# Shaping a helical minibinder against a methyltransferase

The surface this binder covers on its target, a methyltransferase, is a face of beta strands bordered by loops. It offers aromatic and aliphatic side chains in the middle and polar ones toward the rim. The binder, 76 residues long, lays two helices across it.

Target sequence: MKILDACCGSRMFWFDRTNKNVTFMDNRELETELCDGRQLVVKPDIVADFRDMPFEDNSFHLVVFDPPHLLKAGDKSWLAKKYGKLDSVTWQEDIAKGFSECMRALKPNGTLIFKWNEEQIKLSEILKVIDYEPLFGNKRAKTHWLVFAKE

Starting binder sequence: GRRRRRRLYREFLRERRRDARKLERKFDELARELDEADDDDDDDDDEAQELFSRYFLQGAIKFNEKHQEKLERIEQ

Structure prediction before any mutation:
């Protein structure tokens, strides 16, 4: 099983944050202290942009895509540090390209797991730039998890 | 041959769809259980969301493993 975590951040989704079947990717590499005293550590295996991933077509059985979901946050705010930030002008194109890159890197019939928090941008707006229909999804609070299959 | 392979693939797609609905129900239940145990504190909500995320991902990986194994048998 080959797995990609395309915006891994601090790897908070993993019981085993050193799982050898997982390639952890992020466009950031940082270690800092949040304003509440918590440490934030982003140390991916590969530093890369999700719009142009350094992987061949059909490489992974499963891809996790949890891109930044914030348009409005101070650059130094703990929110922007923890979650990253979208470009207010280009975010639609960036998300569309990122999703497309995830699908390209995914093997046929592979699984794409997409996480989206709709605090600032509604899921309906995201689904307009993603040209796929999910197999299923769950919502808790304002966070959605959607599962897609590549055909 | 080719006819058998197409039939098995259609059955695979139906099974995957059934499994997806079952998994969705299980995670709907988990979300409810976490909401019932959660306080109004935002820190507690962050913990519950982190735990939900970990179980969701674990379940999705197992879902994918099951279906990848079936596909390999169909293509043999």
């Amino acid at each position: 099983m080959k797995i990609l975590d395309a915006c891994c951040g601090s790897r908070m989704f993993w019981f085993d944050r050193t799982n050898k079947n997982v390639t952890f990717m992020d466009n950031r590499e940082l270690e800092t202290e949040l304003c509440d005293g918590r440490q934030l550590v982003v140390k991916p295996d590969i530093v890369a942009d999700f719009r142009d991933m350094p992987f061949e077509d059909n490489s992974f059985h499963l891809v996790v895509f949890d891109p930044p979901h914030l348009l409005k946050a101070g650059d130094k705010s703990w929110l922007a540090k923890k979650y990253g930030k979208l470009d207010s002008v280009t975010w639609q194109e960036d998300i569309a390209k990122g999703f497309s890159e995830c699908m390209r890197a995914l093997k046929p019939n592979g699984t794409l797991i997409f996480k989206w928090n709709e605090e600032q941008i509604k899921l309906s707006e995201i689904l307009k730039v993603i040209d796929y229909e999910p197999l299923f999804g769950n919502k808790r609070a304002k966070t959605h998890w959607l599962v897609f299959a590549k055909e | 041959g080719r006819r058998r392979r197409r039939r098995l693939y259609r059955e695979f797609l139906r099974e995957r769809r059934r499994d997806a609905r079952k998994l969705e129900r299980k995670f709907d239940e988990l979300a409810r259980e976490l909401d019932e145990a959660d306080d109004d504190d935002d820190d507690d909500d962050d913990e519950a969301q982190e735990l939900f995320s970990r179980y969701f991902l674990q379940g999705a990986i197992k879902f994918n493993e099951k279906h990848q194994e079936k596909l390999e048998r169909i293509e043999q």

All structures and binding outcomes here are computed, not measured. Substitutions are always in the binder, and each design is compared with its parent, the best design up to that point.

## The target's Arg140 and aromatic loop

Does leucine in place of Ala48 leave the binder's affinity intact?

Prediction: Yes, affinity is intact. Ala48, on helix 2, only grazes target Arg140, and leucine does the same, so the extra hydrophobic bulk seems to find little to cover. The starting design remains the parent.

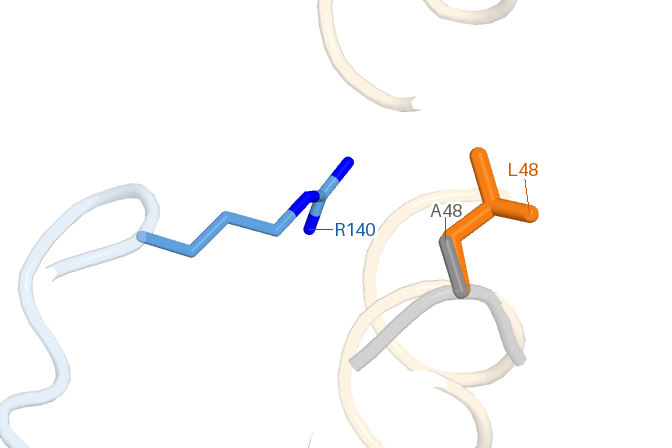
Leucine in place of Ala48 beside target Arg140, with the old side chain gray, the new one orange and target residues blue, as in all the close-ups. The close-ups each come from a single predicted structure, whose polar contacts are dashed; a bond that most other predictions lack is treated as absent in the text.

If we put leucine in place of Arg54, do we lose affinity?

Prediction: No, affinity is kept, and the parent stays. Arg54, on helix 2, lies against the target's Phe13, Trp14 and Phe15 and hydrogen-bonds to the backbone of its Met12, but also sits near the like charge of target Arg17. Leucine keeps the aromatic contacts while shedding both the bond and the repulsion, which may offset each other.

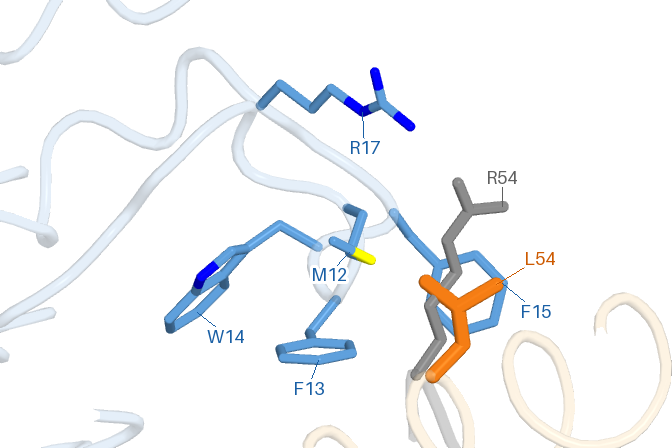
Leucine in place of Arg54, with target Met12, Phe13, Trp14, Phe15 and Arg17.

## The strand face and its neighboring loop

How is binding affected by methionine in place of Ala20?

Prediction: Very negatively, so the parent stays. Ala20, on helix 1, rests on target Phe136. Methionine reaches target Leu135 too, but binder Phe56 loses Phe136, Ala31 loses target Arg140, and Glu24 loses its hydrogen bond to the target's Gly137 backbone. A longer side chain probably keeps the helix from seating closely.

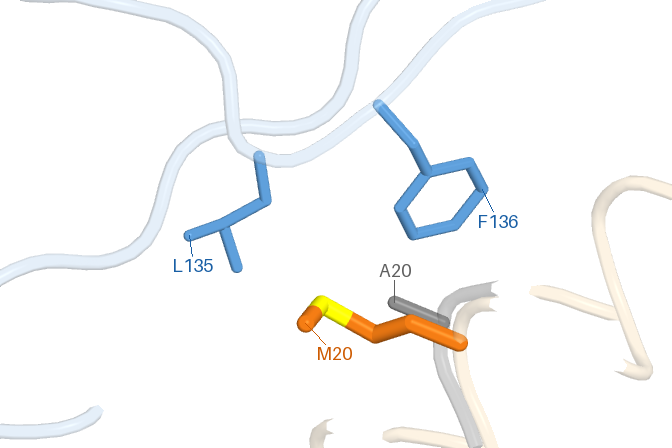
Methionine in place of Ala20, with target Leu135 and Phe136.

Assume lysine is introduced in place of Ala60. Is binding predicted to drop?

Prediction: Yes, steeply, and the substitution is discarded. Ala60, on helix 2, sits against target Ile113. With lysine, the binder has no reliably modelled placement, so its new contacts are unknown. A long, charged side chain is likely hard to bury on this hydrophobic surface.

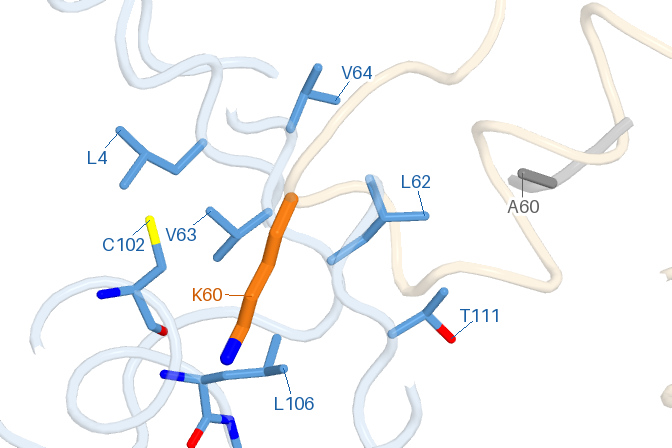
Lysine in place of Ala60, laid onto the parent's pose, near target Leu62, Val63, Val64 and Thr111.

Before we order a design with aspartate in place of Glu24, lysine in place of Ser53, tyrosine in place of Leu57 and arginine in place of Ile61, do these hurt binding?

Prediction: Yes, binding suffers badly, and the parent stays. On helix 1, the shorter Asp24 still touches target Phe136 but loses the hydrogen bonds to target Gly137 and Asn138. On helix 2, Lys53 adds a bond to the target's Met12 backbone, and Tyr57 keeps leucine's contacts with target Phe13 and Trp14. Arg61 abandons the hydrophobic pair that isoleucine covers, target Ile3 and Trp14. Positions 24 and 61 are plausible culprits, though neither is tested alone.

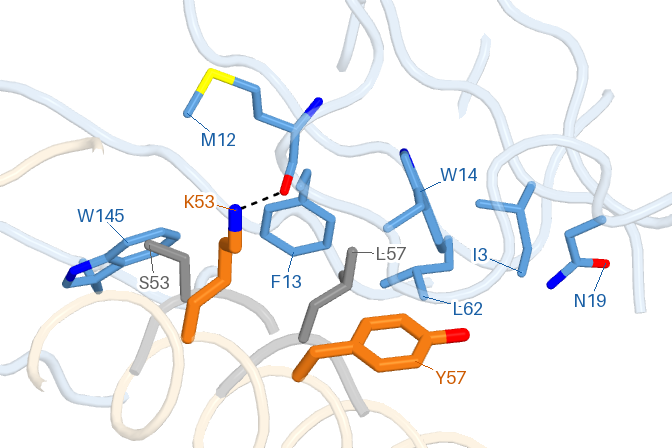
Tyrosine in place of Leu57 and lysine in place of Ser53, with target Met12, Phe13, Trp14 and Trp145.

Would aspartate in place of Phe12, glutamate in place of both Ala20 and Asp38, and tyrosine in place of Leu57 make the binder better?

Prediction: Probably not; it looks far worse, and none is kept. Asp12 loses phenylalanine's faint contact with target Asn109, and Glu20 merely brushes target Leu135 and Phe136. Glu38 keeps the salt bridge to target Arg140, while Tyr57 extends to target Val64 and Ile113. Binder Glu24 loses its hydrogen bonds to the strand. Enlarging position 20 may again be the trouble, but the effects cannot be separated.

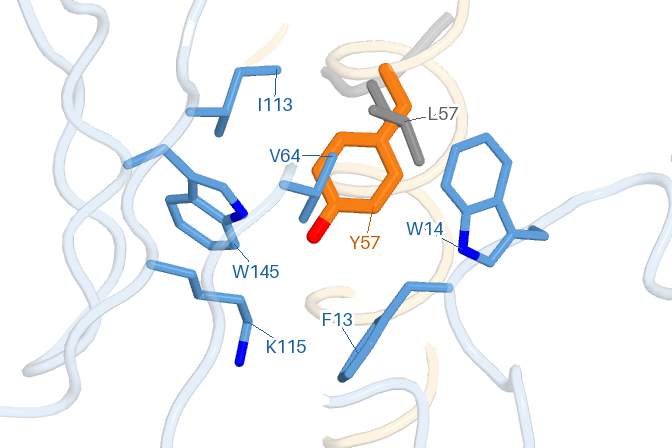
Tyrosine in place of Leu57, with target Phe13, Trp14, Val64 and Ile113.

## The rim of the interface

Does glutamate in place of Asp35 leave affinity intact?

Prediction: Yes, it is about the same, and the parent stays. Asp35, on helix 1, forms a salt bridge with target Arg140 that glutamate fails to keep. Binder Asp45 also leaves that arginine, pairing with target Lys82, while binder Asp46 steps in. The binder's many nearby acids seem able to cover for one another.

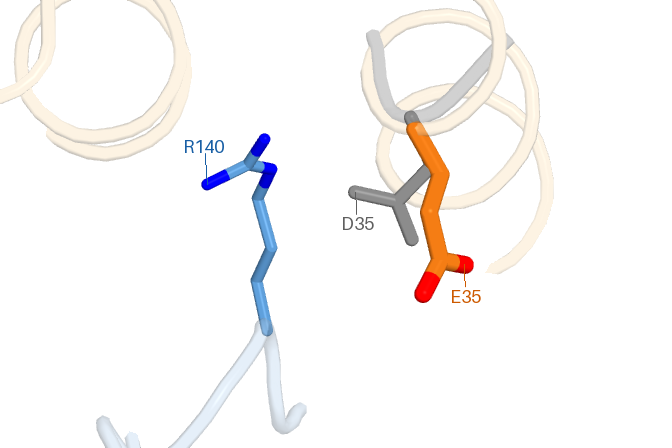
Glutamate in place of Asp35, with target Arg140.

If we put aspartate in place of Glu50, do we lose affinity?

Prediction: No, affinity is kept, with no change of parent. Glu50, on helix 2, leans on target Met12, which the shorter aspartate scarcely reaches. That contact appears to contribute little.

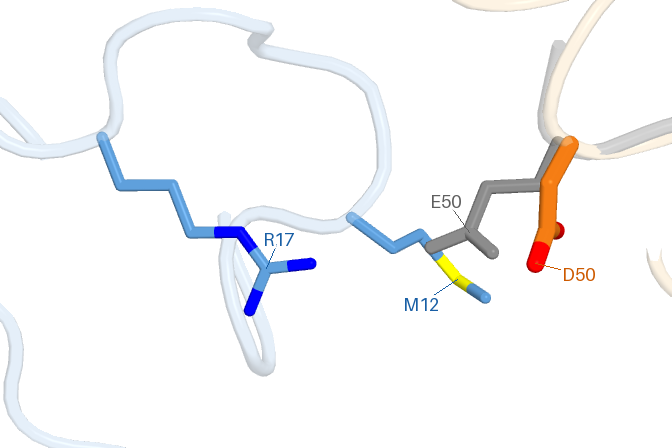
Aspartate in place of Glu50, with target Met12 and Arg17.

How is binding affected by lysine in place of Arg16?

Prediction: Negatively, so arginine stays. Arg16, on helix 1, lies against target Leu135, whereas lysine only skims the target's Asn109, Leu135 and Ala149. Since the charge is unchanged, arginine's longer reach and flat guanidinium group may be what suits this spot.

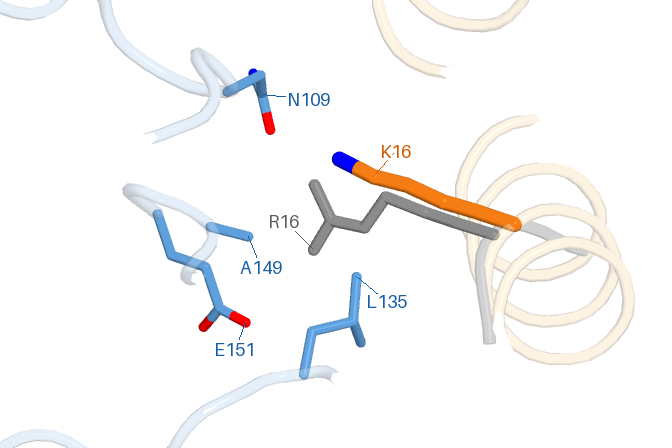
Lysine in place of Arg16, with target Asn109, Leu135, Ala149 and Glu151.

Assume leucine is introduced in place of Phe63. Is binding predicted to drop?

Prediction: No, it should stay level, and the parent is retained. Phe63, on helix 2, touches target Leu135, but leucine has no lasting partner. Binder Asn64 also loses its bond to the target's His61 backbone. These contacts seem dispensable here.

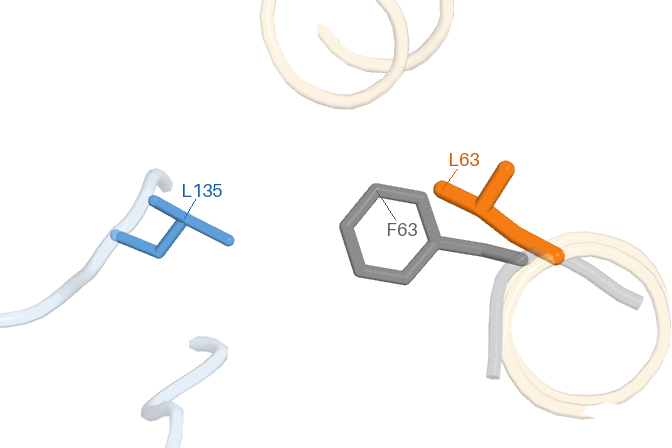
Leucine in place of Phe63, with target Leu135.

Before glycine in place of Ala48 goes on the order sheet, does it hurt binding?

Prediction: No, it is essentially neutral, and the parent stays. Glycine, like alanine and leucine, is only at the fringe of target Arg140. Tolerance of both smaller and larger residues suggests that position 48 does little at the interface.

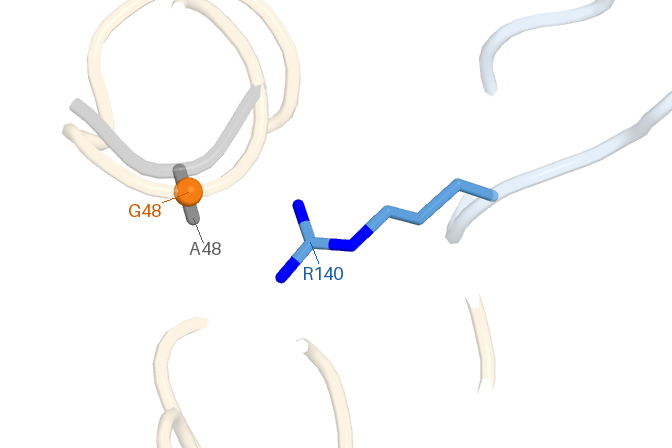
Glycine in place of Ala48, with target Arg140.

## Around the target's Asn138, Arg140 and Met12

Would glutamate in place of both Ala20 and Asp45, tyrosine in place of Phe52 and valine in place of Ala60 make the binder better?

Prediction: Probably not; it looks much worse, and the set is dropped. Glu20 touches target Phe136, and Glu45 keeps the salt bridge to target Arg140. Tyr52 adds a hydrogen bond to target Asn138, and Val60 reaches target Val147 as well as Ile113. Yet binder Glu24 again loses its bonds to the strand. The pattern fits crowding at position 20, without isolating it.

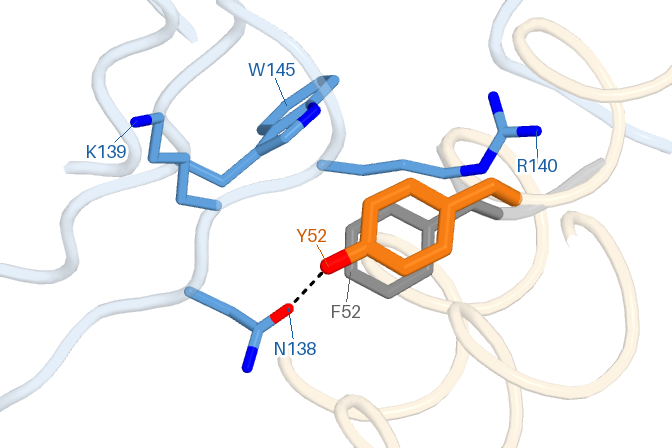
Tyrosine in place of Phe52, with target Asn138, Lys139, Arg140 and Trp145.

Does isoleucine in place of Ala31 leave affinity intact?

Prediction: Affinity actually increases, and this design becomes the parent. Both residues, on helix 1, rest against target Arg140, but isoleucine can plausibly cover more of its aliphatic stem. Binder Phe52 gives up that arginine, while Gln49 gains a hydrogen bond to its backbone. Farther off, binder Arg16 bonds to target Asn109 and Leu51 meets target Phe15, so a small overall resettling may contribute.

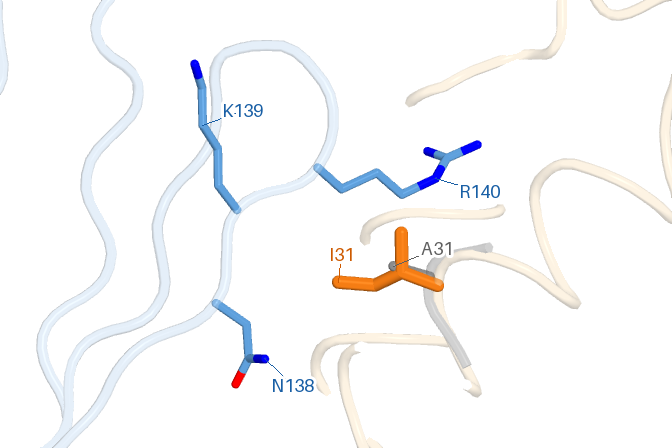
Isoleucine in place of Ala31, with target Asn138, Lys139 and Arg140.

If we put aspartate in place of Glu50 in this new parent, do we lose affinity?

Prediction: No, affinity holds, and the parent is unchanged. Here Glu50 both touches target Met12 and forms a salt bridge with target Lys82. Aspartate keeps only the Met12 contact, suggesting that the bridge is worth little.

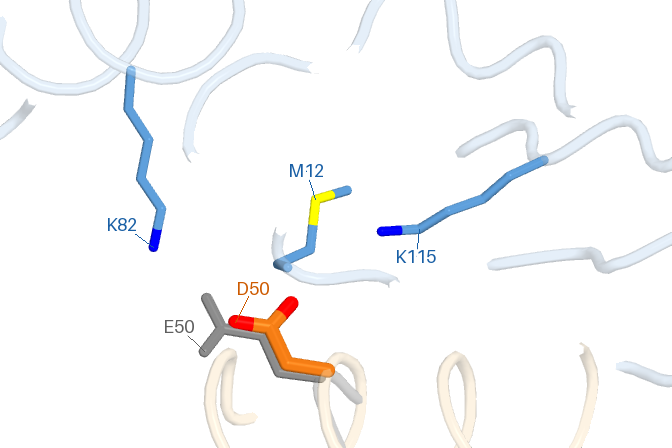
Aspartate in place of Glu50, with target Met12, Lys82 and Lys115.

## Along both helices

How is binding affected by isoleucine in place of Glu24, threonine in place of Phe52, valine in place of Ser53 and methionine in place of Arg54?

Prediction: Very negatively, and the parent stays. In the parent, Glu24 bonds to the target's Gly137 and Asn138, Phe52 covers target Trp145, Ser53 hydrogen-bonds to that tryptophan, and Arg54 lies along the aromatic loop. The variant yields no trustworthy complex, so its contacts cannot be read. Disturbing so many anchors at once may simply be too much.

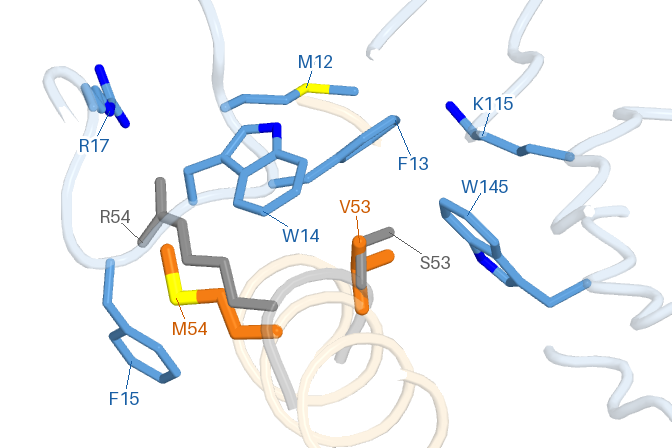
Methionine in place of Arg54 and valine in place of Ser53, with target Met12, Phe13, Trp14, Phe15 and Trp145.

Assume we introduce leucine in place of both Asp28 and Phe56, methionine in place of Gln49 and aspartate in place of Glu50. Is binding predicted to drop?

Prediction: No, it should stay level, so the parent stands. Leu28 gives up a hydrogen bond to target Asn138. Met49 loses glutamine's bonds but lies against target Arg140, Thr143 and Trp145, while Asp50 again drops the bridge to target Lys82. Leu56 keeps target Ile113 and Trp145 from phenylalanine's wider footprint. Hydrophobic contact may compensate, though the contacts do not fully explain such tolerance. The bond from binder Glu24 to target Gly137 also goes, so losing it alone need not be costly.

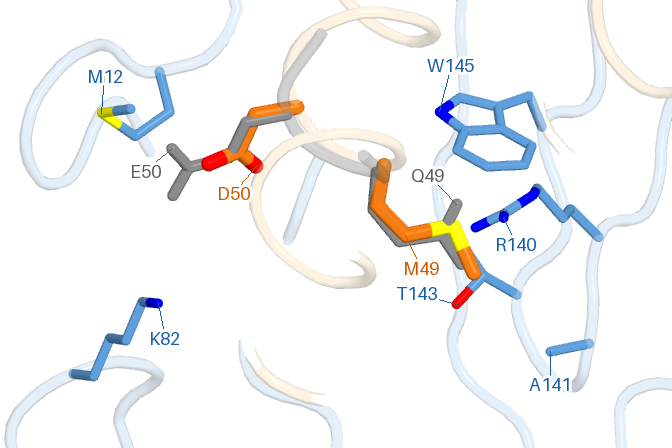
Methionine in place of Gln49 and aspartate in place of Glu50, with target Met12, Lys82, Arg140, Thr143 and Trp145.

Before we order tyrosine in place of Ala20, serine in place of Leu23, glutamate in place of Gln49 and phenylalanine in place of Tyr55, do they hurt binding?

Prediction: Yes, binding suffers heavily, and none is carried forward. Tyr20 spreads onto target Val147, while Ser23 nearly loses leucine's hold on target Phe136. Glu49 trades target Arg140 and Trp145 for a salt bridge with target Lys115, and Phe55 stays on target Phe15. With binder Glu24 again losing its strand bonds, a poorly seated helix 1 is a reasonable guess.

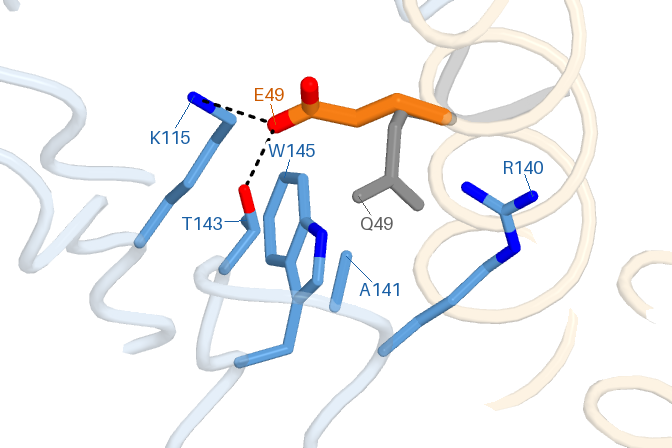
Glutamate in place of Gln49, with target Lys115, Arg140, Thr143 and Trp145.

Would asparagine in place of Phe12, leucine in place of Phe27, glutamate in place of Arg54 and phenylalanine in place of Tyr55 make the binder better?

Prediction: Probably not; it looks far worse, and the parent stays. Asn12 loses a slight contact with target Asn109, and Leu27 keeps target Asn138 but not Phe136. Glu54 stays on the aromatic loop without the backbone bond, and Phe55 still meets target Phe15. Leucine at position 54 loses that bond harmlessly, so the cause may be thinner helix 1 packing or an acid beside the aromatic rings. The contacts do not settle it.

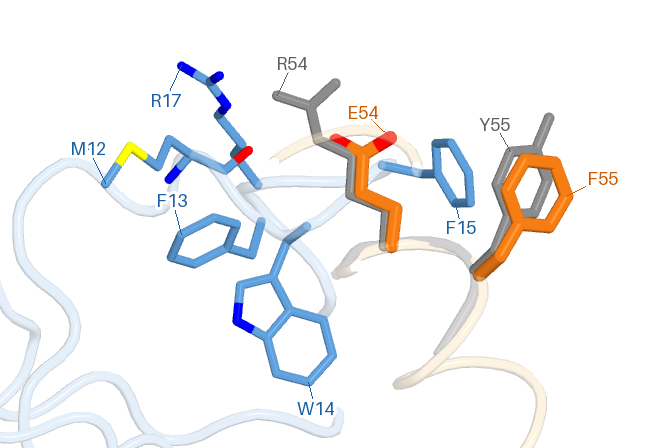
Glutamate in place of Arg54 and phenylalanine in place of Tyr55, with target Met12, Phe13, Trp14, Phe15 and Arg17.

Do alanine in place of Arg3, aspartate in place of Glu50, valine in place of Ala60 and threonine in place of Asn64 leave affinity intact?

Prediction: Affinity actually increases, and all four are adopted. Position 3 stays clear of the target, and Asp50, neutral on its own, keeps target Met12. Val60 offers target Ile113 more hydrophobic bulk without lysine's charge. Thr64 retains the hydrogen bond to target Thr111 and rests against target His61 instead of bonding to its backbone. A snugger fit at 60 and 64 is plausible, but neither substitution is isolated, and valine also appears in a much poorer design alongside Glu20.

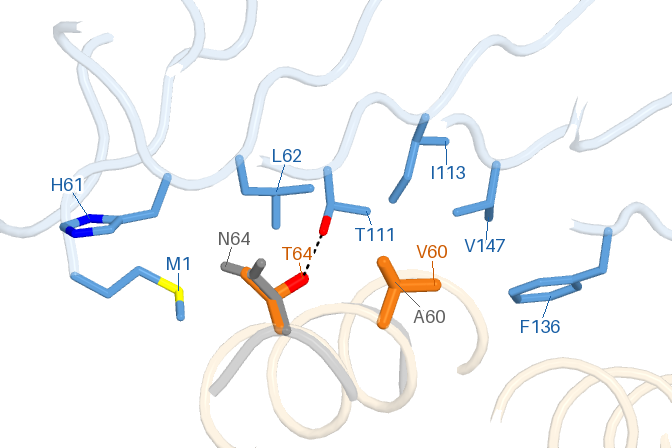
Threonine in place of Asn64 and valine in place of Ala60, with target Met1, His61, Thr111 and Ile113.

## What the target asks of a binder

This last design is the best overall. It carries Ala3, Ile31, Asp50, Val60 and Thr64, has a confidently modelled interface, and is predicted to bind better than the starting design.

Final binder sequence: GRARRRRLYREFLRERRRDARKLERKFDELIRELDEADDDDDDDDDEAQDLFSRYFLQGVIKFTEKHQEKLERIEQ

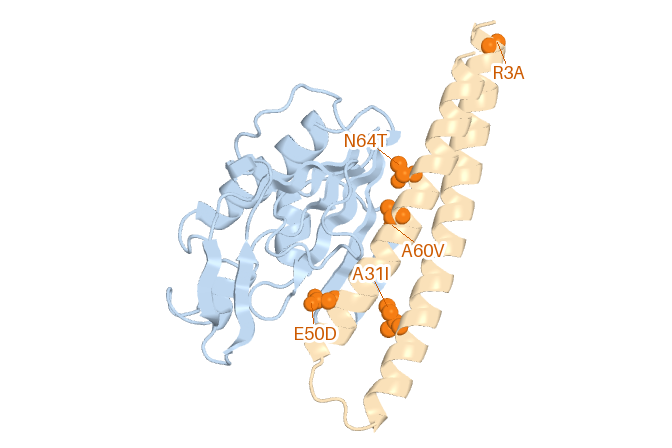
The final complex, with the target pale blue, the binder pale orange and side chains that differ from the start as orange spheres.

On helix 1, the predictions favor arginine over lysine at 16, a small residue at 20 against target Phe136, and isoleucine at 31 against target Arg140, with acids nearby. Leu23, Glu24 and Phe27 hold the same strand and look worth keeping, though they change only in combinations.

On helix 2, they favor hydrophobic cover of the target's Ile3, Phe13, Trp14, Ile113 and Trp145, supplied by binder positions 52, 56, 57, 60 and 61. Alanine or valine suits 60, and threonine at 64 accompanies the best result. Positions 35, 48, 50, 54 and 63 tolerate the single substitutions tried.

The predictions argue most clearly against bulk at 20 and lysine at 60, and more tentatively against charge at 61. Close fit over the strands appears to matter more than any one salt bridge at the rim.